Shaping a helical minibinder against a Linum A/B barrel protein

The target was a stress-response A/B barrel domain-containing protein from Linum, possibly a single domain of it: MDGGGFKRVVLFKFKEGVAVEEMLNGLKKLFSEIDLVKSAEWGEAADIEGSGASATAALPSPAKGFTHAVVMRFDSQEDCLAFMTHPAHVELGATFLDAVDDFLGLNFPVLSLK

The starting design was a 63-residue minibinder: SMTREEEIAFLKKSLIYEREMREFLLEKIKEGDGSKRKGFEYFLSLAEEYIERGERELREAQQ

Modelled complex:
């Protein structure tokens, strides 16, 4: 337990027409200003199911329409809480809420499996 | 996992953070920028819910 740390994952379903690059730049600035996030990774959803996909092409995407994800690592649960309640995070979060149709956040202590 | 005493300490810290966030959000809403108002109101409702839950859990842990 002691070496695993703490993570927050957020999935975003950005509205059509949103300047997602501006949203990412806001996150980069936020992470540079708040030294509680020890590492962060951002990604756009990719379609992996396509390799044998004729039978599954009519099925809903397993991603449920989420378009992007961010994964953040903290040293502790308290640091994650302090980050999430930080004025700068709250202000950027308000901007994100206007930019998405939905989001899903998950916070968890880390257990390394490999 | 956390002991009861560690849980109480974390709940107390959590309430401090959430109350400070609530005060910040109330000030931002009062300033009336408008463009982020719905977002601030959403976060305010979360903060109030977390404060209420945290206060209840703290009372139960201290019985």
């Amino acid at each position: 337990m002691d070496g695993g740390g703490f993570k927050r994952v957020v999935l975003f379903k950005f509205k059509e027409g949103v300047a997602v690059e501006e949203m990412l730049n806001g996150l980069k600035k936020l992470f540079s200003e708040i030294d509680l996030v020890k590492s962060a990774e951002w990604g756009e959803a990719a379609d992996i199911e396509g390799s044998g996909a004729s039978a599954t092409a009519a099925l809903p995407s397993p991603a449920k329409g989420f378009t992007h994800a961010v994964v953040m690592r903290f040293d502790s649960q308290e640091d994650c809480l302090a980050f999430m309640t930080h004025p700068a995070h709250v202000e950027l979060g308000a901007t994100f809420l206007d930019a998405v149709d939905d989001f899903l956040g998950l916070n968890f202590p880390v257990l390394s499996l490999k | 996992s956390m002991t009861r005493e560690e849980e109480i300490a974390f709940l107390k810290k959590s309430l401090i953070y959430e109350r400070e966030m609530r005060e910040f959000l109330l000030e931002k809403i009062k300033e009336g920028d408008g463009s982020k108002r719905k977002g601030f109101e959403y976060f305010l409702s979360l903060a109030e819910e977390y404060i209420e839950r945290g206060e209840r859990e703290l009372r139960e842990a201290q019985q």

Residues numbered above 63 below belong to the target, and the rest to the binder. The binder laid two helices against a mostly helical surface. On helix 1, F10, K13 and Y17 gathered around target E78 and L81, while M21, F24 and L25 covered the patch formed by T85, P87 and V90, and K28 formed a salt bridge with E91. Loop residue K36 touched A94. On helix 2, F40, Y42 and F43 covered the stretch from V90 to L97, with Y42 also reaching F103.

All structures and binding outcomes here came from computer prediction, not measurement. Each design was compared with the baseline, the best design up to that point.

For this binder, F10->G + E18->P + M21->F was predicted to hinder binding severely. No reliable complex emerged. Glycine removed the ring that had rested on target L81, and both glycine and proline tend to destabilize helices, so helix 1 may have suffered.

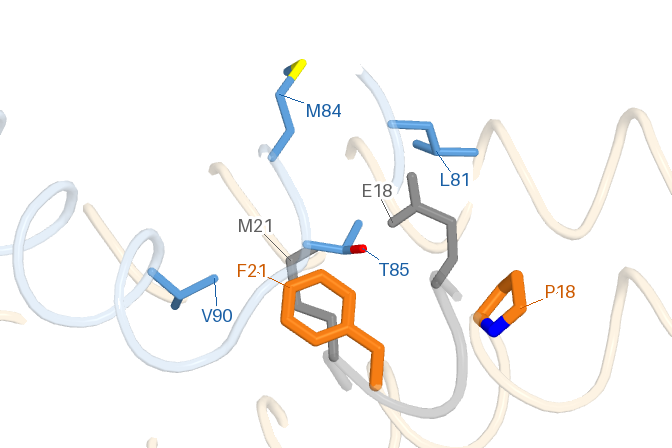
M21->F and E18->P near target L81, M84, T85 and V90, with old side chains gray, new ones orange and target residues blue. Each close-up shows one of several predicted models, with close polar atoms joined by dashes; the text counts only contacts that most of the models share.

The variant F10->M + K13->A + K36->V was computed to be strongly destabilizing for binding, and its placement was uncertain. Alanine could not keep K13's salt bridge to target E78, and losing the neighboring ring may have further loosened that end.

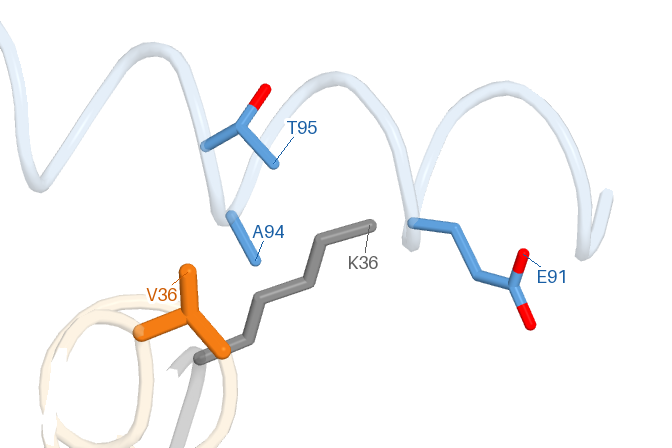
K36->V near target E91, A94 and T95.

F10->W + F24->Y + F43->Y improved predicted affinity and became the baseline. W10 kept the contacts with target Q77, E78 and L81. Y24 gave up V90 but hydrogen-bonded to E91, Y43 held V90, G93 and L97 while leaving A94, and F40 picked up V90. All three positions stayed aromatic, which probably preserved the fit, though no single change could be credited.

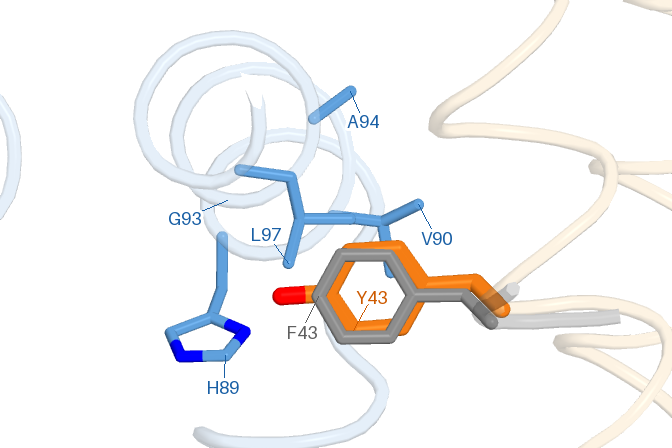
F43->Y among target H89, V90, G93, A94 and L97.

E18->H + K28->R + Y43->E scored as a large predicted loss, with no dependable binding arrangement. Glutamate put a charge where a ring had covered target V90, G93 and L97, a nonpolar patch unlikely to repay the cost of stripping away its water.

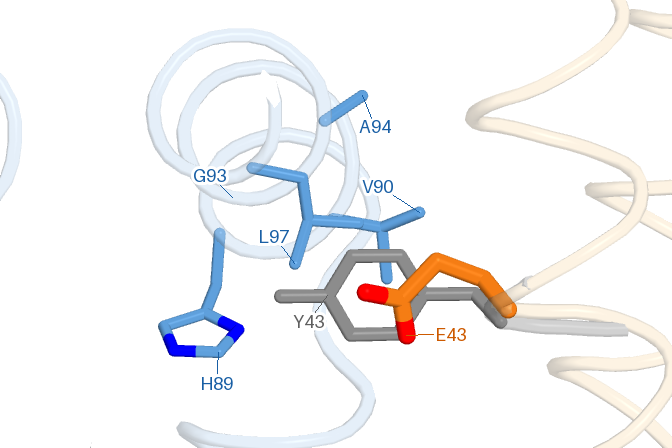
Y43->E laid onto the earlier design's pose, near target V90, G93 and L97.

For Y24->W + Y42->F + Y43->R, predicted affinity fell far below the baseline, and the binder could not be placed reliably. Positions 24 and 42 remained aromatic, making arginine over the same nonpolar patch a plausible cause.

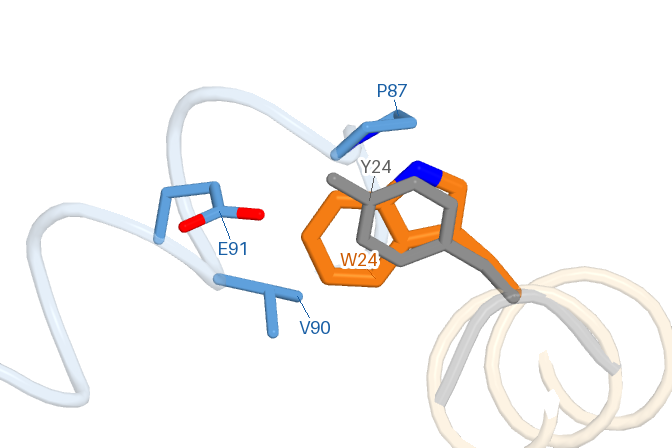
Y24->W laid onto the earlier design's pose, near target P87, V90 and E91.

E18->M + Y24->I + Y43->D was expected to hinder binding greatly, and gave no trustworthy complex. Isoleucine lacked Y24's ring and its hydroxyl for target E91, while aspartate again brought charge to position 43.

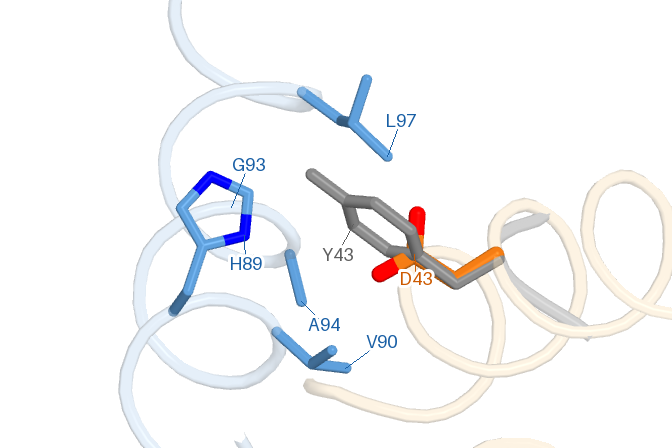
Y43->D laid onto the earlier design's pose, near target V90, G93 and L97.

S14->A + E18->V + E27->K was modelled as stabilizing for binding and was carried forward as the baseline. A14 and V18 only grazed the target, like their predecessors, and position 27 stayed out of steady contact. K36, however, gained contact with target E91, including a hydrogen bond to its backbone. Better helix formation from alanine, or less negative charge facing an acidic site, might have contributed, but the local contacts did not explain the gain.

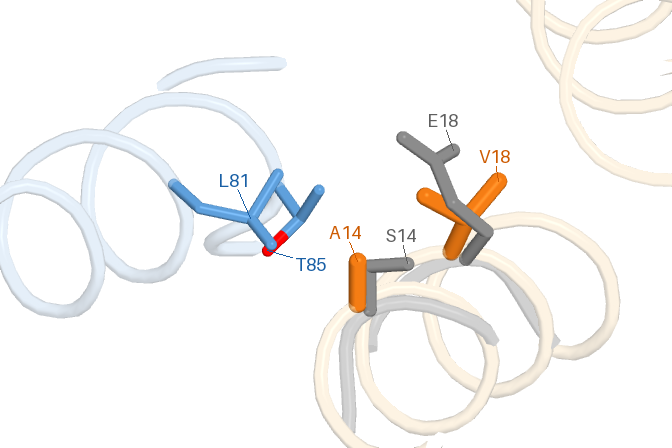
E18->V and S14->A near target L81 and T85.

K36->S + F40->I + Y42->H sharply weakened predicted affinity. Serine lost K36's salt bridge and hydrogen bond with target E91, isoleucine lost F40's hold on V90 and E91, and histidine kept L97 but lost F103. The smaller side chains apparently could not span the gap, and new contacts elsewhere, including a hydrogen bond from G39's backbone to D98, did not compensate.

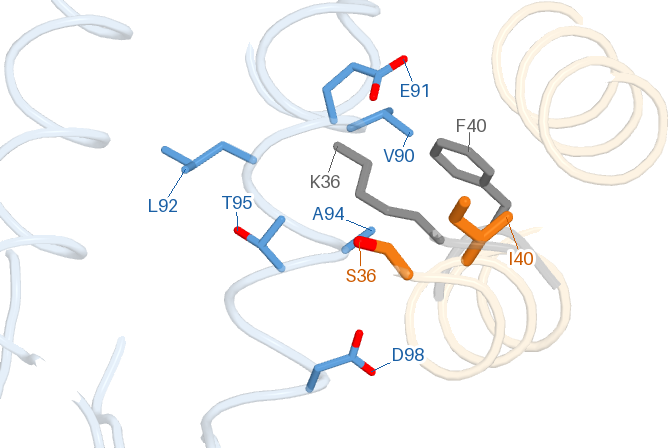
K36->S and F40->I near target V90, E91, A94, T95 and D98.

M21->S + Y24->K + Y42->K came out as a heavy computed loss, without a settled position on the target. Polar side chains replaced those covering target V90, P87 and F103, probably removing too much hydrophobic contact.

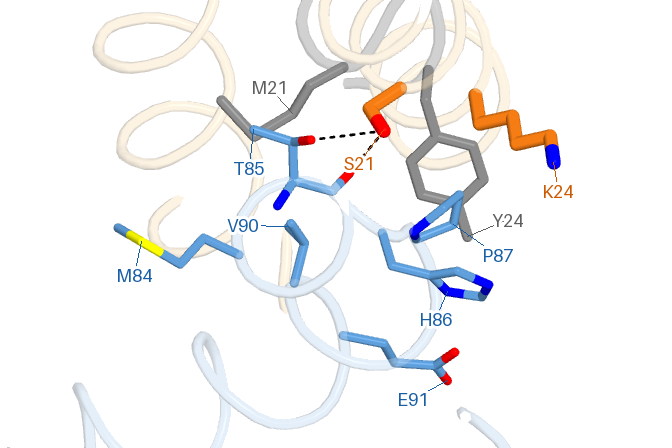
M21->S and Y24->K near target T85, P87, V90 and E91.

With Y17->F + G39->P + F40->V, expected affinity dropped steeply and the docking became uncertain. Phenylalanine could not make Y17's hydrogen bond to target E78, proline risked distorting helix 2, and valine offered far less surface than F40 had presented to V90 and A94.

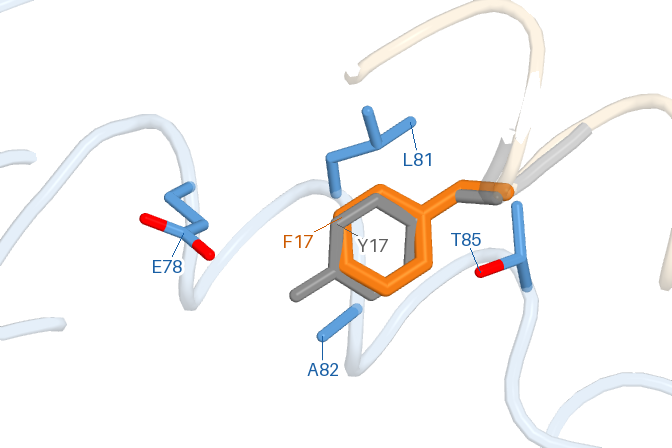
Y17->F near target E78, L81, A82 and T85.

Y24->K + L25->Q + G39->L was predicted to hinder binding badly, leaving no credible complex. The first two changes made the cover over target P87 and V90 polar, and leucine may have crowded A94 and L97, which glycine had just brushed.

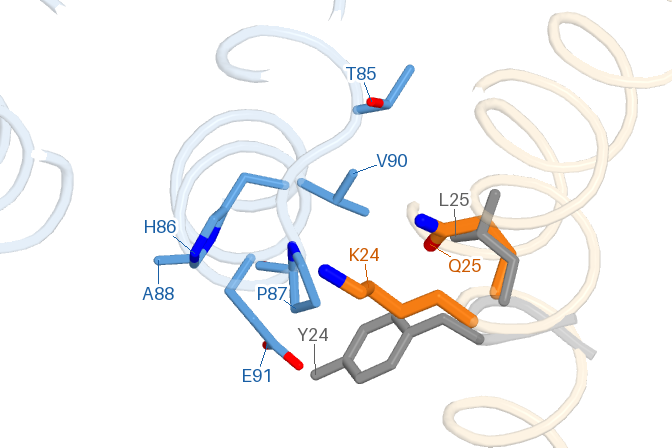
Y24->K and L25->Q laid onto the earlier design's pose, near target P87, V90 and E91.

The variant W10->S + K13->R + M21->H was computed to be destabilizing for binding. Arginine kept the salt bridge to target E78 and histidine still met T85 and V90, but serine lost all of W10's contacts. Y17 also left T85 and L25 left V90, suggesting that helix 1 sat less snugly despite some new contacts.

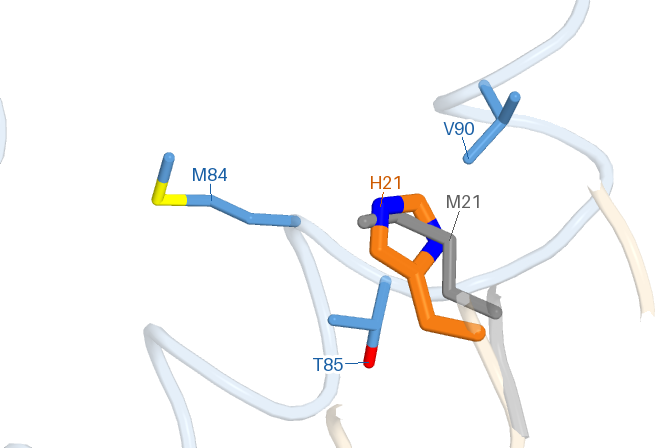
M21->H near target M84, T85 and V90.

E7->K + A14->S + Y24->F left predicted affinity about as it was, so the baseline stood. Position 7 made no steady contact either way, and position 14 still skimmed target L81. F24 lost the hydrogen bond to E91 but added V90, suggesting that the ring mattered more than its hydroxyl.

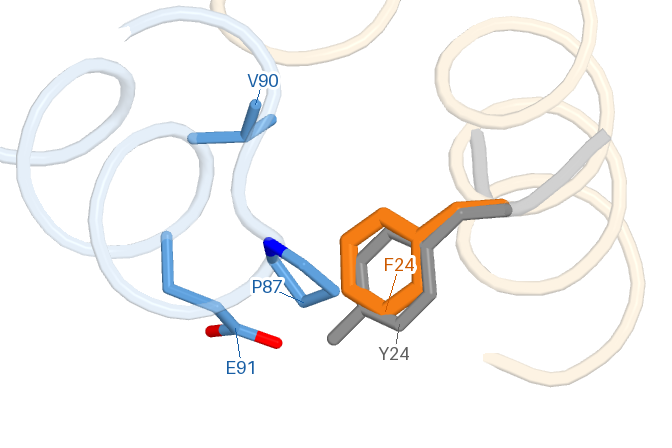
Y24->F near target P87, V90 and E91.

Y24->I + K28->F + F40->R registered a large predicted loss, and no binding mode was well supported. It removed K28's salt bridge and both rings beside target E91. Arginine might have paired with E91, but was probably a poor cover for V90 and A94.

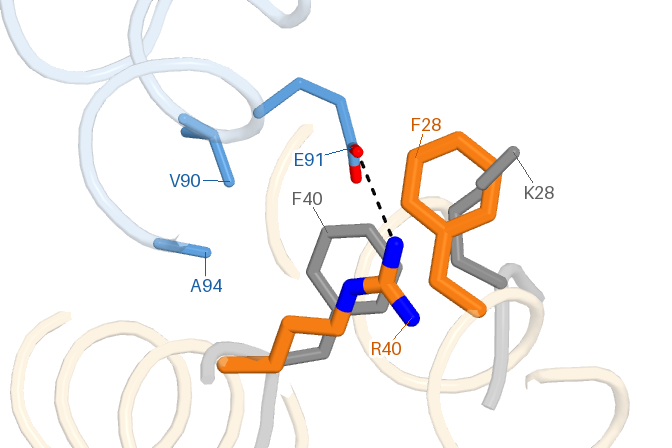
F40->R and K28->F near target V90, E91 and A94.

For K28->Q + G39->M + F40->L, modelled affinity fell sharply, again without a reliable placement. Glutamine lacked the charge to pair with target E91, methionine added bulk near A94 and L97, and leucine, although hydrophobic, may not have matched F40's broad face.

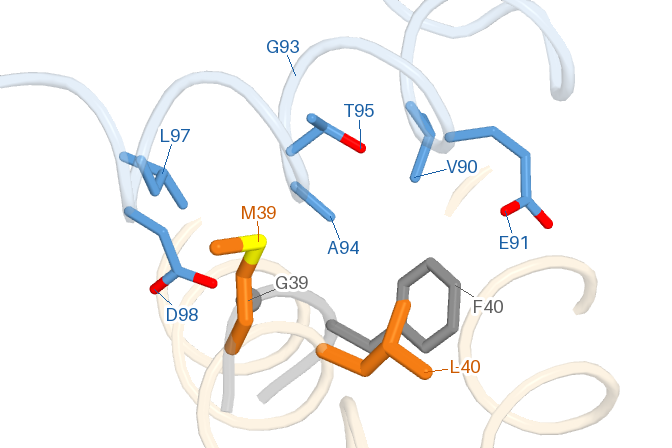
G39->M and F40->L laid onto the earlier design's pose, near target V90, E91, A94 and L97.

W10->F + Y17->R + Y43->F was predicted to be roughly binding-neutral and was not kept. F10 matched W10's contacts, and F43 traded target V90 for A94. R17 lost the hydrogen bond to E78 but still lay along L81, A82 and T85, presumably using its long hydrocarbon stem.

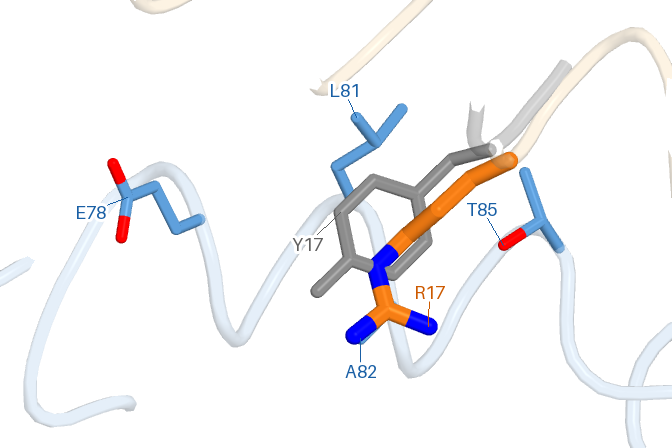
Y17->R near target E78, L81, A82 and T85.

M21->R + L25->F + K36->R was computed to destabilize binding severely, and the complex was unresolved. Position 36 kept its charge, so the likelier trouble lay at target V90, where a charged side chain and a bulky ring replaced M21 and L25.

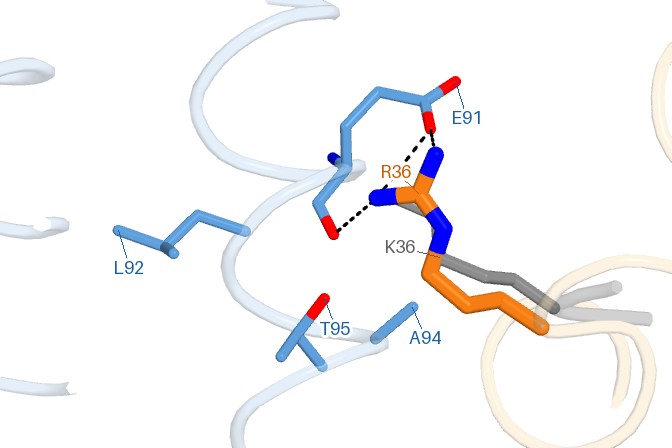
K36->R near target E91, L92, A94 and T95.

K13->M + Y17->F + K36->L weakened predicted affinity. The new side chains all touched the target, but the salt bridges and hydrogen bonds that these positions had made with E78 and E91 disappeared. Since an earlier design had tolerated losing Y17's hydrogen bond, the missing lysines were the likelier cause.

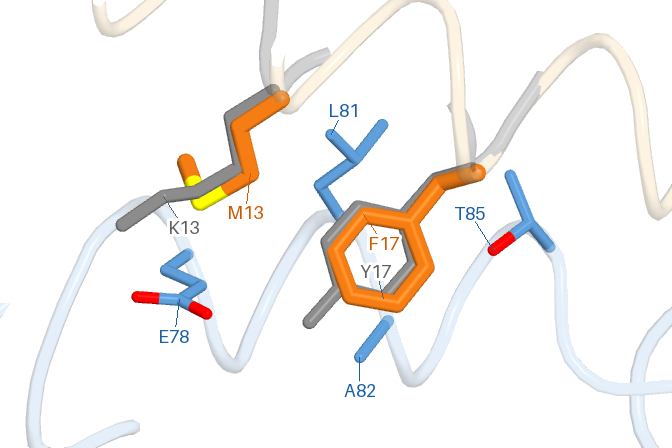
Y17->F and K13->M near target E78, L81, A82 and T85.

The best design overall combined F10->W + F24->Y + F43->Y with S14->A + E18->V + E27->K. It was predicted to bind better than the start, through a confidently modelled interface: SMTREEEIAWLKKALIYVREMREYLLKKIKEGDGSKRKGFEYYLSLAEEYIERGERELREAQQ

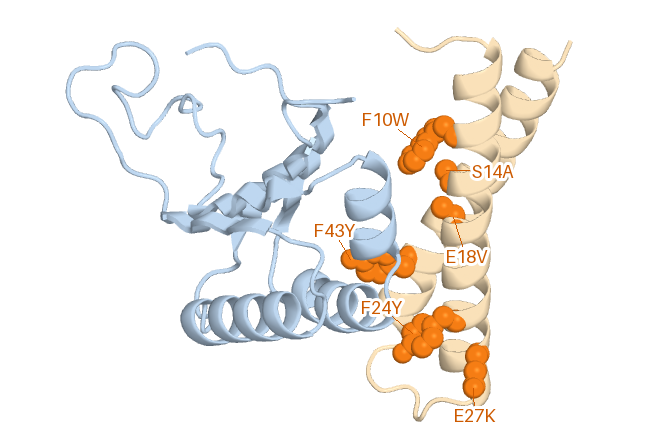
The final complex, with the target pale blue, the binder pale orange and side chains that differ from the start as orange spheres.

Because changes always came in groups, the preferences at single positions remained inferences. The predictions favored a largely aromatic binding face: W or F at 10 against target L81, Y or F at 24 against P87, F40 over V90 and A94, Y42 reaching F103, and Y or F at 43 over G93 and L97. They favored nonpolar M21 and L25 around V90, and a long side chain at 17, tyrosine or arginine, along L81, A82 and T85. Positive charge appeared best placed with K13 beside E78 and with K28 and K36 beside E91, whereas the tyrosine hydroxyls at 17, 24 and 43 looked dispensable.

The predictions disfavored designs with charge at 21 or 43, small residues at 10, nonaromatic residues at 24 or 40, anything larger than glycine at 39, proline within the helices, or neutral replacements for the interface lysines.